Designing an antibody Fv against integration host factor subunit alpha

The target is the alpha subunit of integration host factor, a bacterial protein that binds and bends DNA.

Target sequence: MTLTKAHIVEALFAQNIFTKPESAQIIDTLFELIKQSLQNGEEVLIRGFGKFSVREKQGRRGRNPQTGEQMTLAPRKVVTYKCSNVLRAGMNGRDE

Starting Fv: VH: EVKLLESGPGLVAPSESLSITCTISGFLNIFSEVSWIRQPPGKGLEWLGVIIILDFKRFNSLFKSRLSITRDNSKSQVFLEMDSLQTDDTAMYYCAKADLDIPMAYWGQGTSVTVSS VL: EIVMTQSPKFMSTSIGDRVNITCKATQNIGIFVTWYQQKPGQSPQALIFLASFRNTGVPARFTGSGSGTDFTLTINNVKSEDLADYFCLQHYNPEMTFGSGTKLEIK

Co-folded model of the target and the binder:
Amino acid sequence: MTLTKAHIVEALFAQNIFTKPESAQIIDTLFELIKQSLQNGEEVLIRGFGKFSVREKQGRRGRNPQTGEQMTLAPRKVVTYKCSNVLRAGMNGRDE
Amino acid sequence: EVKLLESGPGLVAPSESLSITCTISGFLNIFSEVSWIRQPPGKGLEWLGVIIILDFKRFNSLFKSRLSITRDNSKSQVFLEMDSLQTDDTAMYYCAKADLDIPMAYWGQGTSVTVSS
Amino acid sequence: EIVMTQSPKFMSTSIGDRVNITCKATQNIGIFVTWYQQKPGQSPQALIFLASFRNTGVPARFTGSGSGTDFTLTINNVKSEDLADYFCLQHYNPEMTFGSGTKLEIK
């Protein structure tokens, strides 16, 4: 089963601190702040979980495999994730 | 690549307040975690407090009533305020930034603060 | 508050020796210990994190072990550049605490 935003909202609501609309708003705000940081080229660090970074990939020249026509792949920004060792160890049970 | 630089007053009179600025190369945002630490001359390290995600703060309970930590992400700066200084507050003051699994991964060079009349 | 009791306070050793520095926590803190090295006139640097992982650039002669309440930093084949103060840090709870420190001197 895939964990969804709705599942996270339900989990927060189950703590009996916030109403369901409040829980949804808290989760929406969290993701919006993450998106804003990444859109600005900034890192999102969650210690013990991992780090999201933004990198630019250079444009390059390529060839359309169907037509043989030369084409240019535009520069773009991508998000990368580096897993914390706490999480990696929990997943694998090994590695340094 | 991450570098931190503390800037403070050097000399402070007793009972006055201390303000120190930590300037961080790169970026600082609402997810960044920055701690303040001090070291009295010839003594060990004392963790003072931290500013973490969404500007939540945690303080060493011995100093909590005298400390304030704030930040300005647009200037990539974190600020330490400490009230009612006494001579035993004389120390080297450091800021430090977390990375992944290390709570104080990158340290500034420190700024010396002397409390003397 | 979680107290980290660090020992010894001072240690004098010879080049090539094996050195053990210990920290004991007042409660179970899992593996949430970082070891710092502070050479004379320098800022601290992280050596070992999560009790046993070496930070980037740290020589293999530095090892960390332990979990729960008892933690050990081991320096194998001590070298002259290992002259420093060493501190453990617990970061299990939001109020982090350092051990009192160990001054390592080289004969």

The site combines helices, strands and loops. On the target, VH CDR-H1 meets helical L33, I34 and S37, along with E42, E43, V44 and R47. CDR-H3 reaches G50, K51, K82, S84 and N85, and VL CDR-L2 lies against N85 and V86.

None of these binders has been made or assayed, so every structure and binding effect is a prediction. Numbering runs sequentially along each chain. Binder residues carry VH or VL, and unprefixed residues belong to the target. Each round is compared with the parent, the best design so far.

Round 1. With VH F31W in CDR-H1, predicted binding rises. The phenylalanine rests against target L33, I34, S37 and V44. Tryptophan keeps the hydrophobic contacts, extends to L30 and hydrogen-bonds to S37. Its larger ring probably fills this patch better while offering a donor to the serine. This variant becomes the parent.

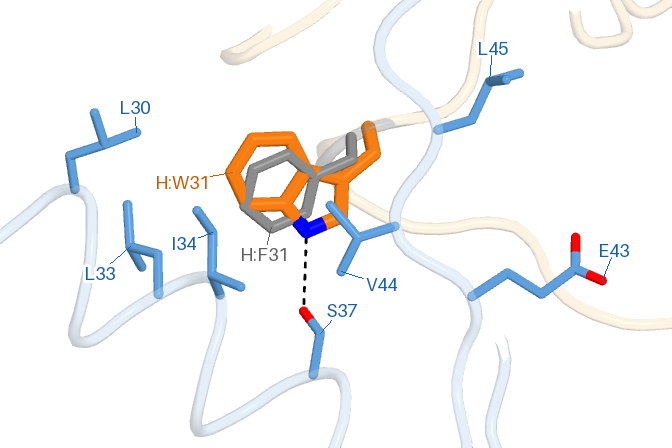
VH F31W beside target L30, L33, I34, S37 and V44, with the old side chain gray, the new one orange and target residues blue. Here and below, any dashes link polar atoms that lie close in one sampled model; only those that persist from model to model count as bonds in the text.

Round 2. The VH W31L variant is predicted to bind far less tightly than the parent. It cannot be docked reliably, so its contacts are unknown. Leucine is hydrophobic too, but presumably lacks the broad surface that phenylalanine and tryptophan bring to this patch. VH W31 stays.

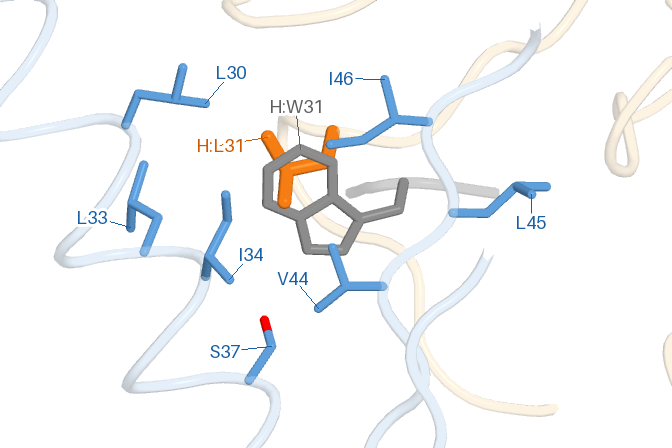
VH W31L with target L30, L33, I34, S37 and V44.

Round 3. When VH D101K is introduced in CDR-H3, the modelled complex is much weaker. The aspartate sits against target S84 and hydrogen-bonds to N85, including its backbone; the lysine variant finds no dependable placement. A long, positive side chain is likely a poor substitute for a short hydrogen-bond acceptor here. The parent is kept.

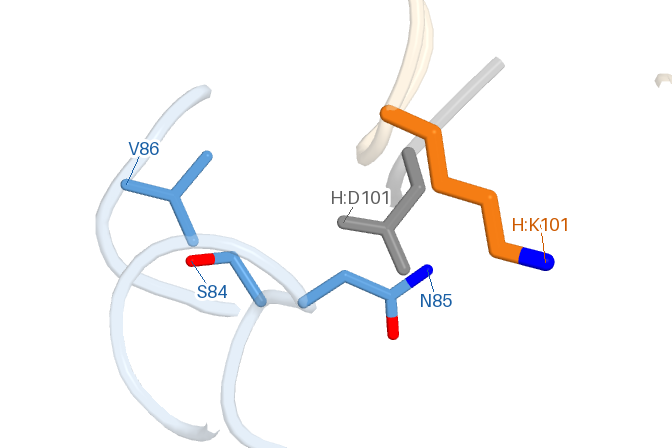
VH D101K near target S84, N85 and V86.

Round 4. The variant combining VH D101G, VH P103L and VL L50S is a weaker predicted binder than the parent. The Fv docks differently, and none of the new residues holds a consistent contact. Gone are the VH D101 hydrogen bonds, the light touch of VH P103 on R47 and the packing of VL L50 against N85 and V86. The loss cannot be assigned to one mutation, and none is kept.

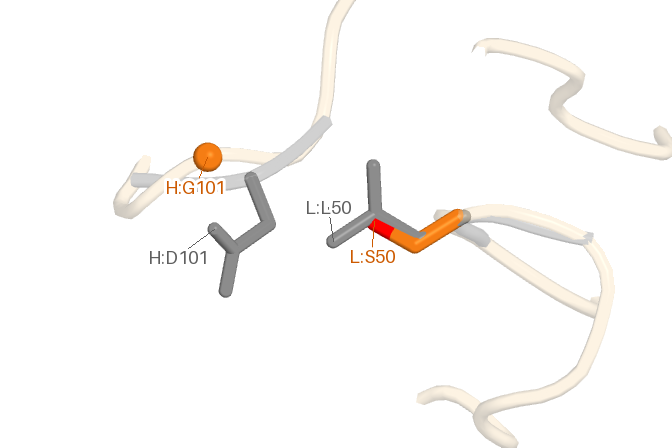
VH D101G and VL L50S, with the old binder laid onto the new pose and no target residue close enough to draw.

Round 5. The VL I31F mutant, in CDR-L1, is classed as affinity-enhancing in the prediction. Isoleucine makes no lasting contact, whereas phenylalanine lies against target R94, plausibly because an aromatic face suits arginine's flat, charged group. The VL L50 backbone and VL S52 also gain hydrogen bonds to R94. This becomes the parent.

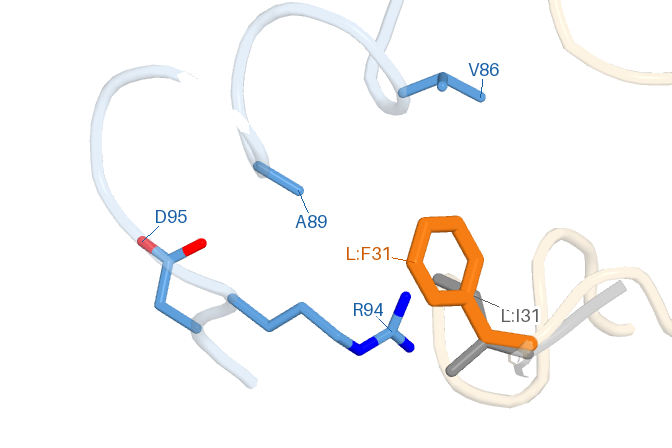
VL I31F with target V86, A89, R94 and D95.

Round 6. Given VH L100I in CDR-H3, computed binding stays about level. Leucine contacts target L45, G50, K82 and S84. Isoleucine keeps the last two, trades the others for K51 and forms a backbone-to-backbone hydrogen bond with G48. The gains and losses seem to cancel, and the parent stands.

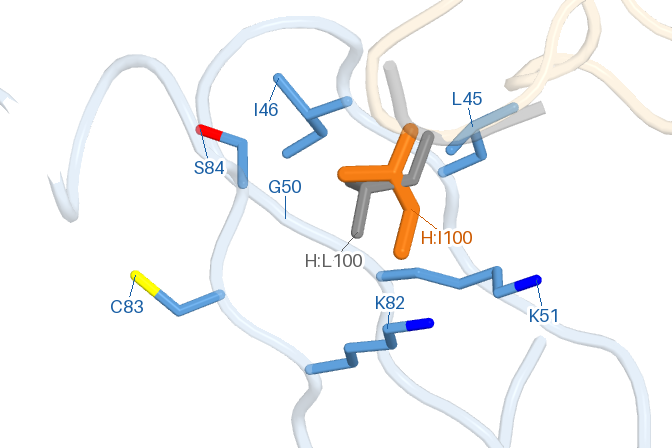
VH L100I among target L45, G50, K51, K82 and S84.

Round 7. The variant carrying VH L100I, VL L50G and VL M96F is predicted to bind more tightly than the parent. VH I100 now retains all the leucine's partners while adding K51 and the G48 backbone bond. VL G50 gives up packing against N85 and V86 but keeps its backbone bond to R94. VL F96 grazes R47, where methionine had no stable contact. VH D101 also shifts from the N85 side chain toward S84 and V86. Since VH L100I alone was neutral, the gain probably needs at least one VL mutation, but we cannot say which. All three enter the new parent.

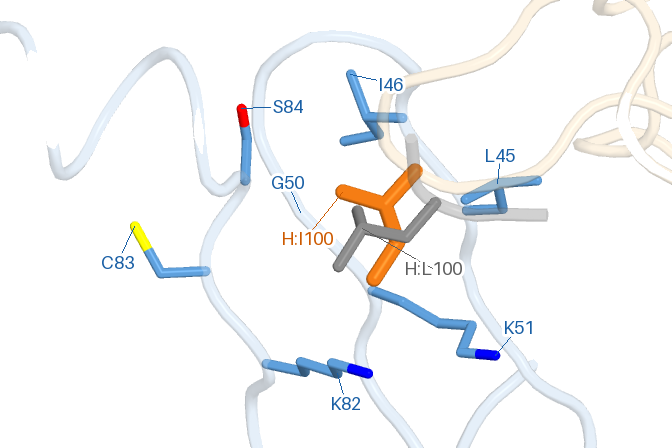
VH L100I in the combined variant, with target L45, G50, K51, K82 and S84.

Round 8. When VH D99A, VL F31L and VL F49P are introduced, the predicted complex is weaker. VH A99 cannot form the aspartate's salt bridge with K51, and VL L31 only brushes R94. Proline at VL framework position 49 loses the phenylalanine's contacts with N85 and V86, and the VL G50 bond to R94 disappears. Any of these losses could contribute. The parent is retained.

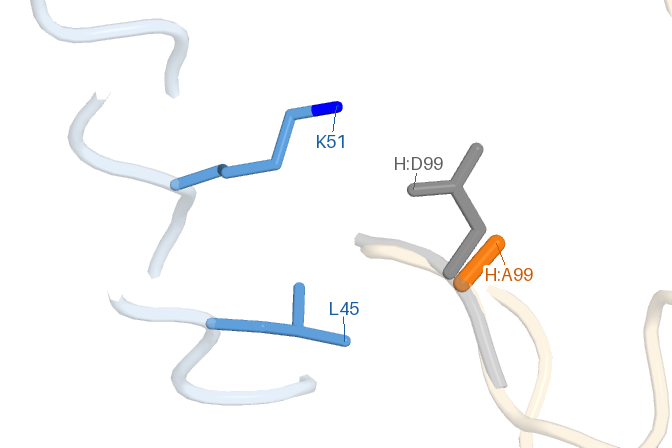
VH D99A with target L45 and K51.

Round 9. The VL F96Q variant, set against the parent, is a roughly equivalent binder in the model. Both side chains at this CDR-L3 position only skim target R47, which suggests that the aromatic ring contributes little. VL F96 remains.

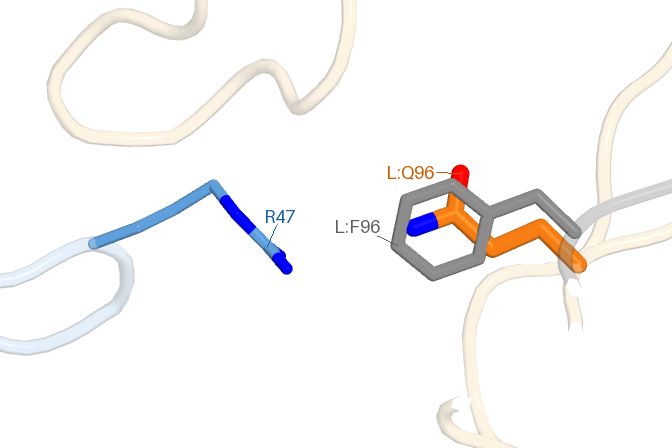
VL F96Q near target R47.

Round 10. The mutant with VH D99I, I100K and D101F is predicted to be strongly affinity-reducing. No reliable complex emerges. The mutations remove both aspartates, which engage K51 and the S84 to V86 segment, and put a positive charge where isoleucine lay against K51 and K82. Repulsion and lost polar bonds are plausible causes, though inseparable here. None is carried forward.

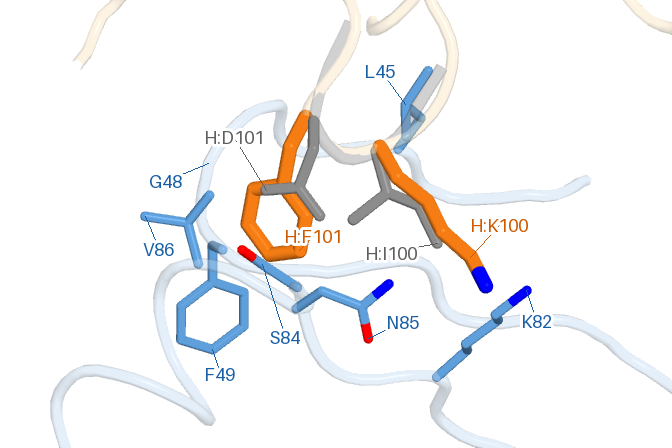
VH I100K and D101F, with the variant laid onto the earlier pose near target L45, G48, K82, S84, N85 and V86.

Round 11. With VL H91E in CDR-L3, predicted binding holds about steady. Histidine makes only marginal contact with target R47, while glutamate forms a salt bridge. VH E33 already pairs with that arginine, so another acid may add too little to repay the cost of shedding its water. The parent is unchanged.

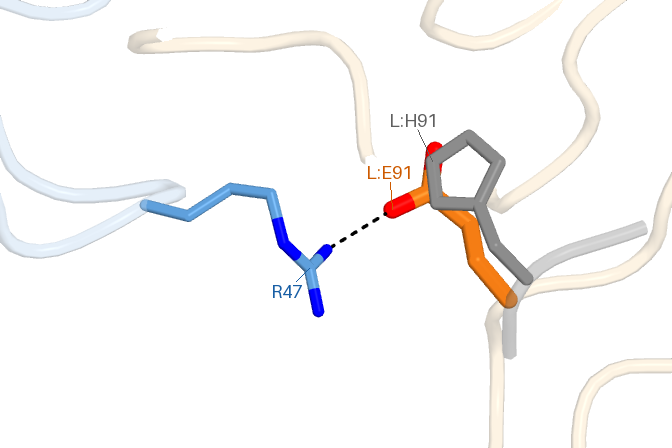
VL H91E beside target R47.

Round 12. The VL F53L variant, in CDR-L2, is expected to bind about as tightly as the parent. Phenylalanine covers target V86, A89 and R94; leucine keeps V86 and picks up N85 instead. A smaller hydrophobic side chain apparently suffices, but the parent keeps VL F53.

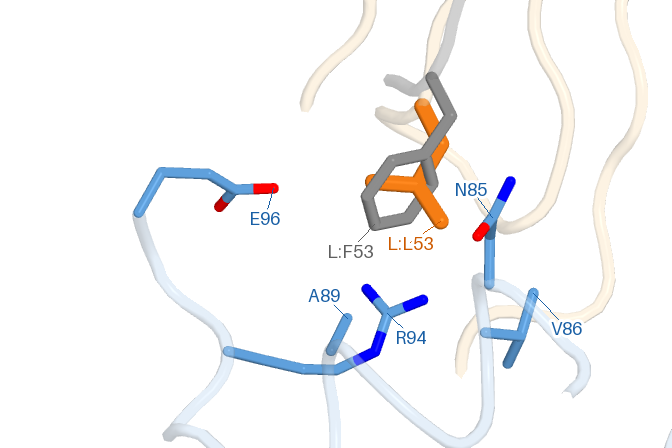
VL F53L with target N85, V86, A89 and R94.

Round 13. When VH D101N is introduced, the computed complex is weaker. Asparagine preserves the bond to the N85 backbone and engages that residue's side chain, but loses the S84 hydrogen bond and the packing against S84 and V86. VL F49 and VL F53 also lose V86. Because the two side chains are so similar in size, the carboxylate itself seems to matter, consistent with the earlier replacements. VH D101 stays.

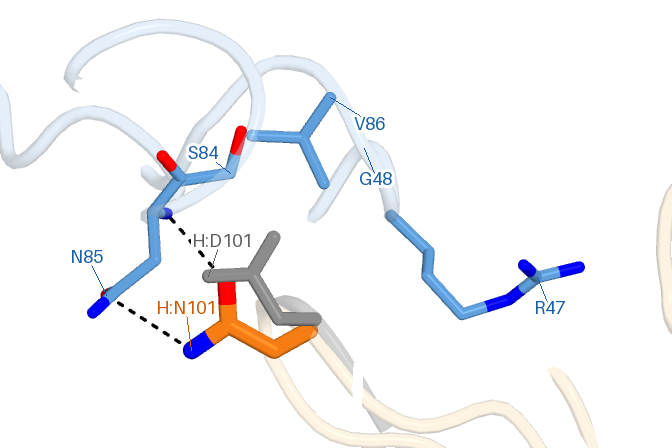
VH D101N with target S84, N85 and V86.

Round 14. The VH N29K variant, in CDR-H1, is a weaker predicted binder than the parent. Asparagine hydrogen-bonds to the backbone of target E43, whereas lysine merely grazes E42 and E43 and forms no salt bridge. Nearby opposite charge apparently does not replace a well-placed hydrogen bond. The mutation is dropped.

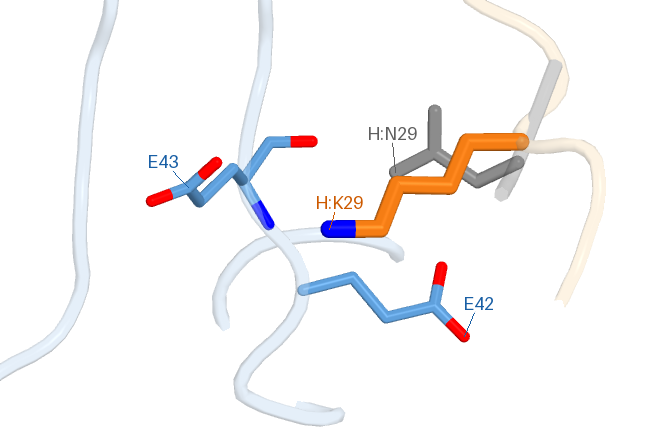
VH N29K near target E42 and E43.

Round 15. The VL S52D mutant, in CDR-L2, is predicted to be roughly affinity-neutral. Serine's hydrogen bond to target R94 becomes a salt bridge, while VL F49 loses V86. The charged pair seems worth little more than the bond it replaces, and the parent stands.

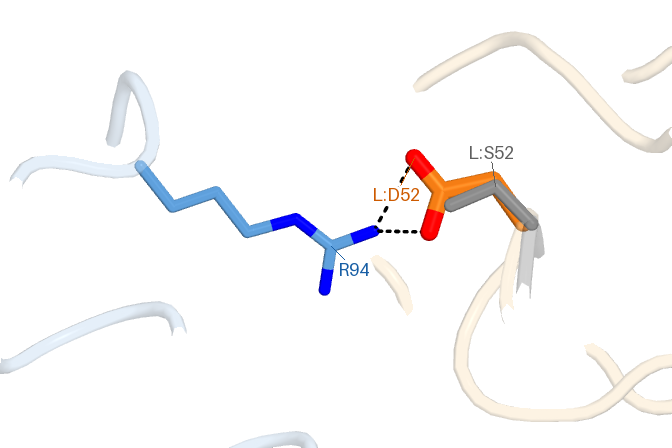
VL S52D beside target R94.

Round 16. Given VH L54I in CDR-H2, modelled binding is about the same. Either isomer only just reaches target L33, so moving the branch point probably changes little at the interface. VH L54 is kept.

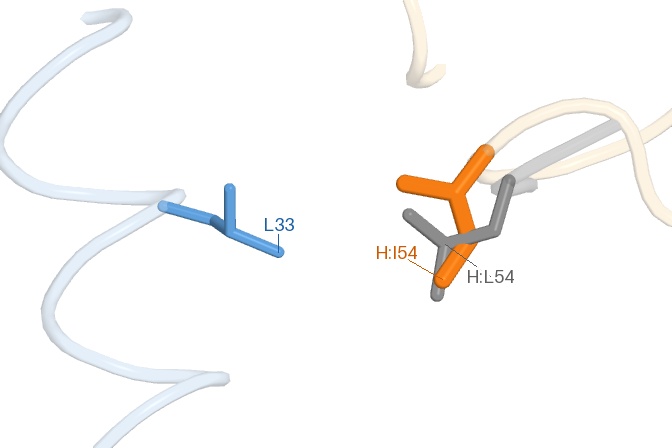
VH L54I near target L33.

Round 17. The variant with VH E33S, VL F31Y and VL F53Y is predicted to bind far less tightly than the parent. Its placement is too uncertain to give contacts. Serine removes the acid that pairs with R47, and the tyrosines add hydroxyls to rings that lay against R94 and, for VL F53, V86 and A89. The lost salt bridge is a reasonable suspect, but no variant isolates it. The parent is retained.

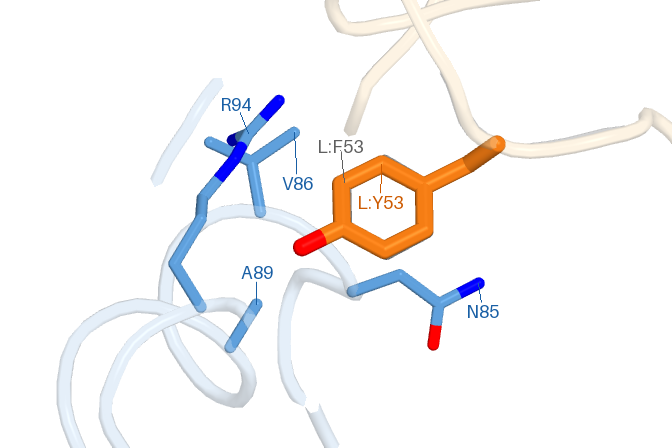
VL F53Y, with the variant laid onto the earlier pose near target N85, V86, A89 and R94.

The best design is that of round 7, carrying VH F31W and L100I with VL I31F, L50G and M96F. It is predicted to bind far better than the starting Fv, with moderate confidence in the modelled interface.

Final Fv: VH: EVKLLESGPGLVAPSESLSITCTISGFLNIWSEVSWIRQPPGKGLEWLGVIIILDFKRFNSLFKSRLSITRDNSKSQVFLEMDSLQTDDTAMYYCAKADIDIPMAYWGQGTSVTVSS VL: EIVMTQSPKFMSTSIGDRVNITCKATQNIGFFVTWYQQKPGQSPQALIFGASFRNTGVPARFTGSGSGTDFTLTINNVKSEDLADYFCLQHYNPEFTFGSGTKLEIK

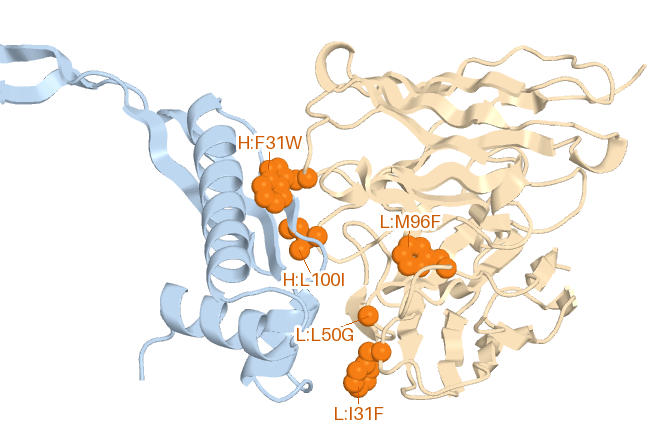
The whole final complex, with the target pale blue, the binder pale orange and side chains that differ from the start as orange spheres.

For this target, the predictions favor a large aromatic at VH 31, best of all tryptophan, to cover L30, L33, I34 and V44 and bond to S37. They favor aspartate at VH 101 against S84 to V86, asparagine at VH 29 for the E43 backbone, and phenylalanine at VL 31 against R94. Leucine or isoleucine suits VH 100. Keeping VH E33 for R47, VH D99 for K51 and VL F49 for N85 and V86 looks prudent, although each was changed only alongside other mutations.

The models tolerate the single substitutions tried at VH 54 and VL 52, 53, 91 and 96, and added salt bridges to R47 or R94 bring no clear gain. They disfavor shrinking VH 31 to leucine, replacing VH D101 even with asparagine, and exchanging the short hydrogen-bonding side chains at VH 29 or 101 for lysine.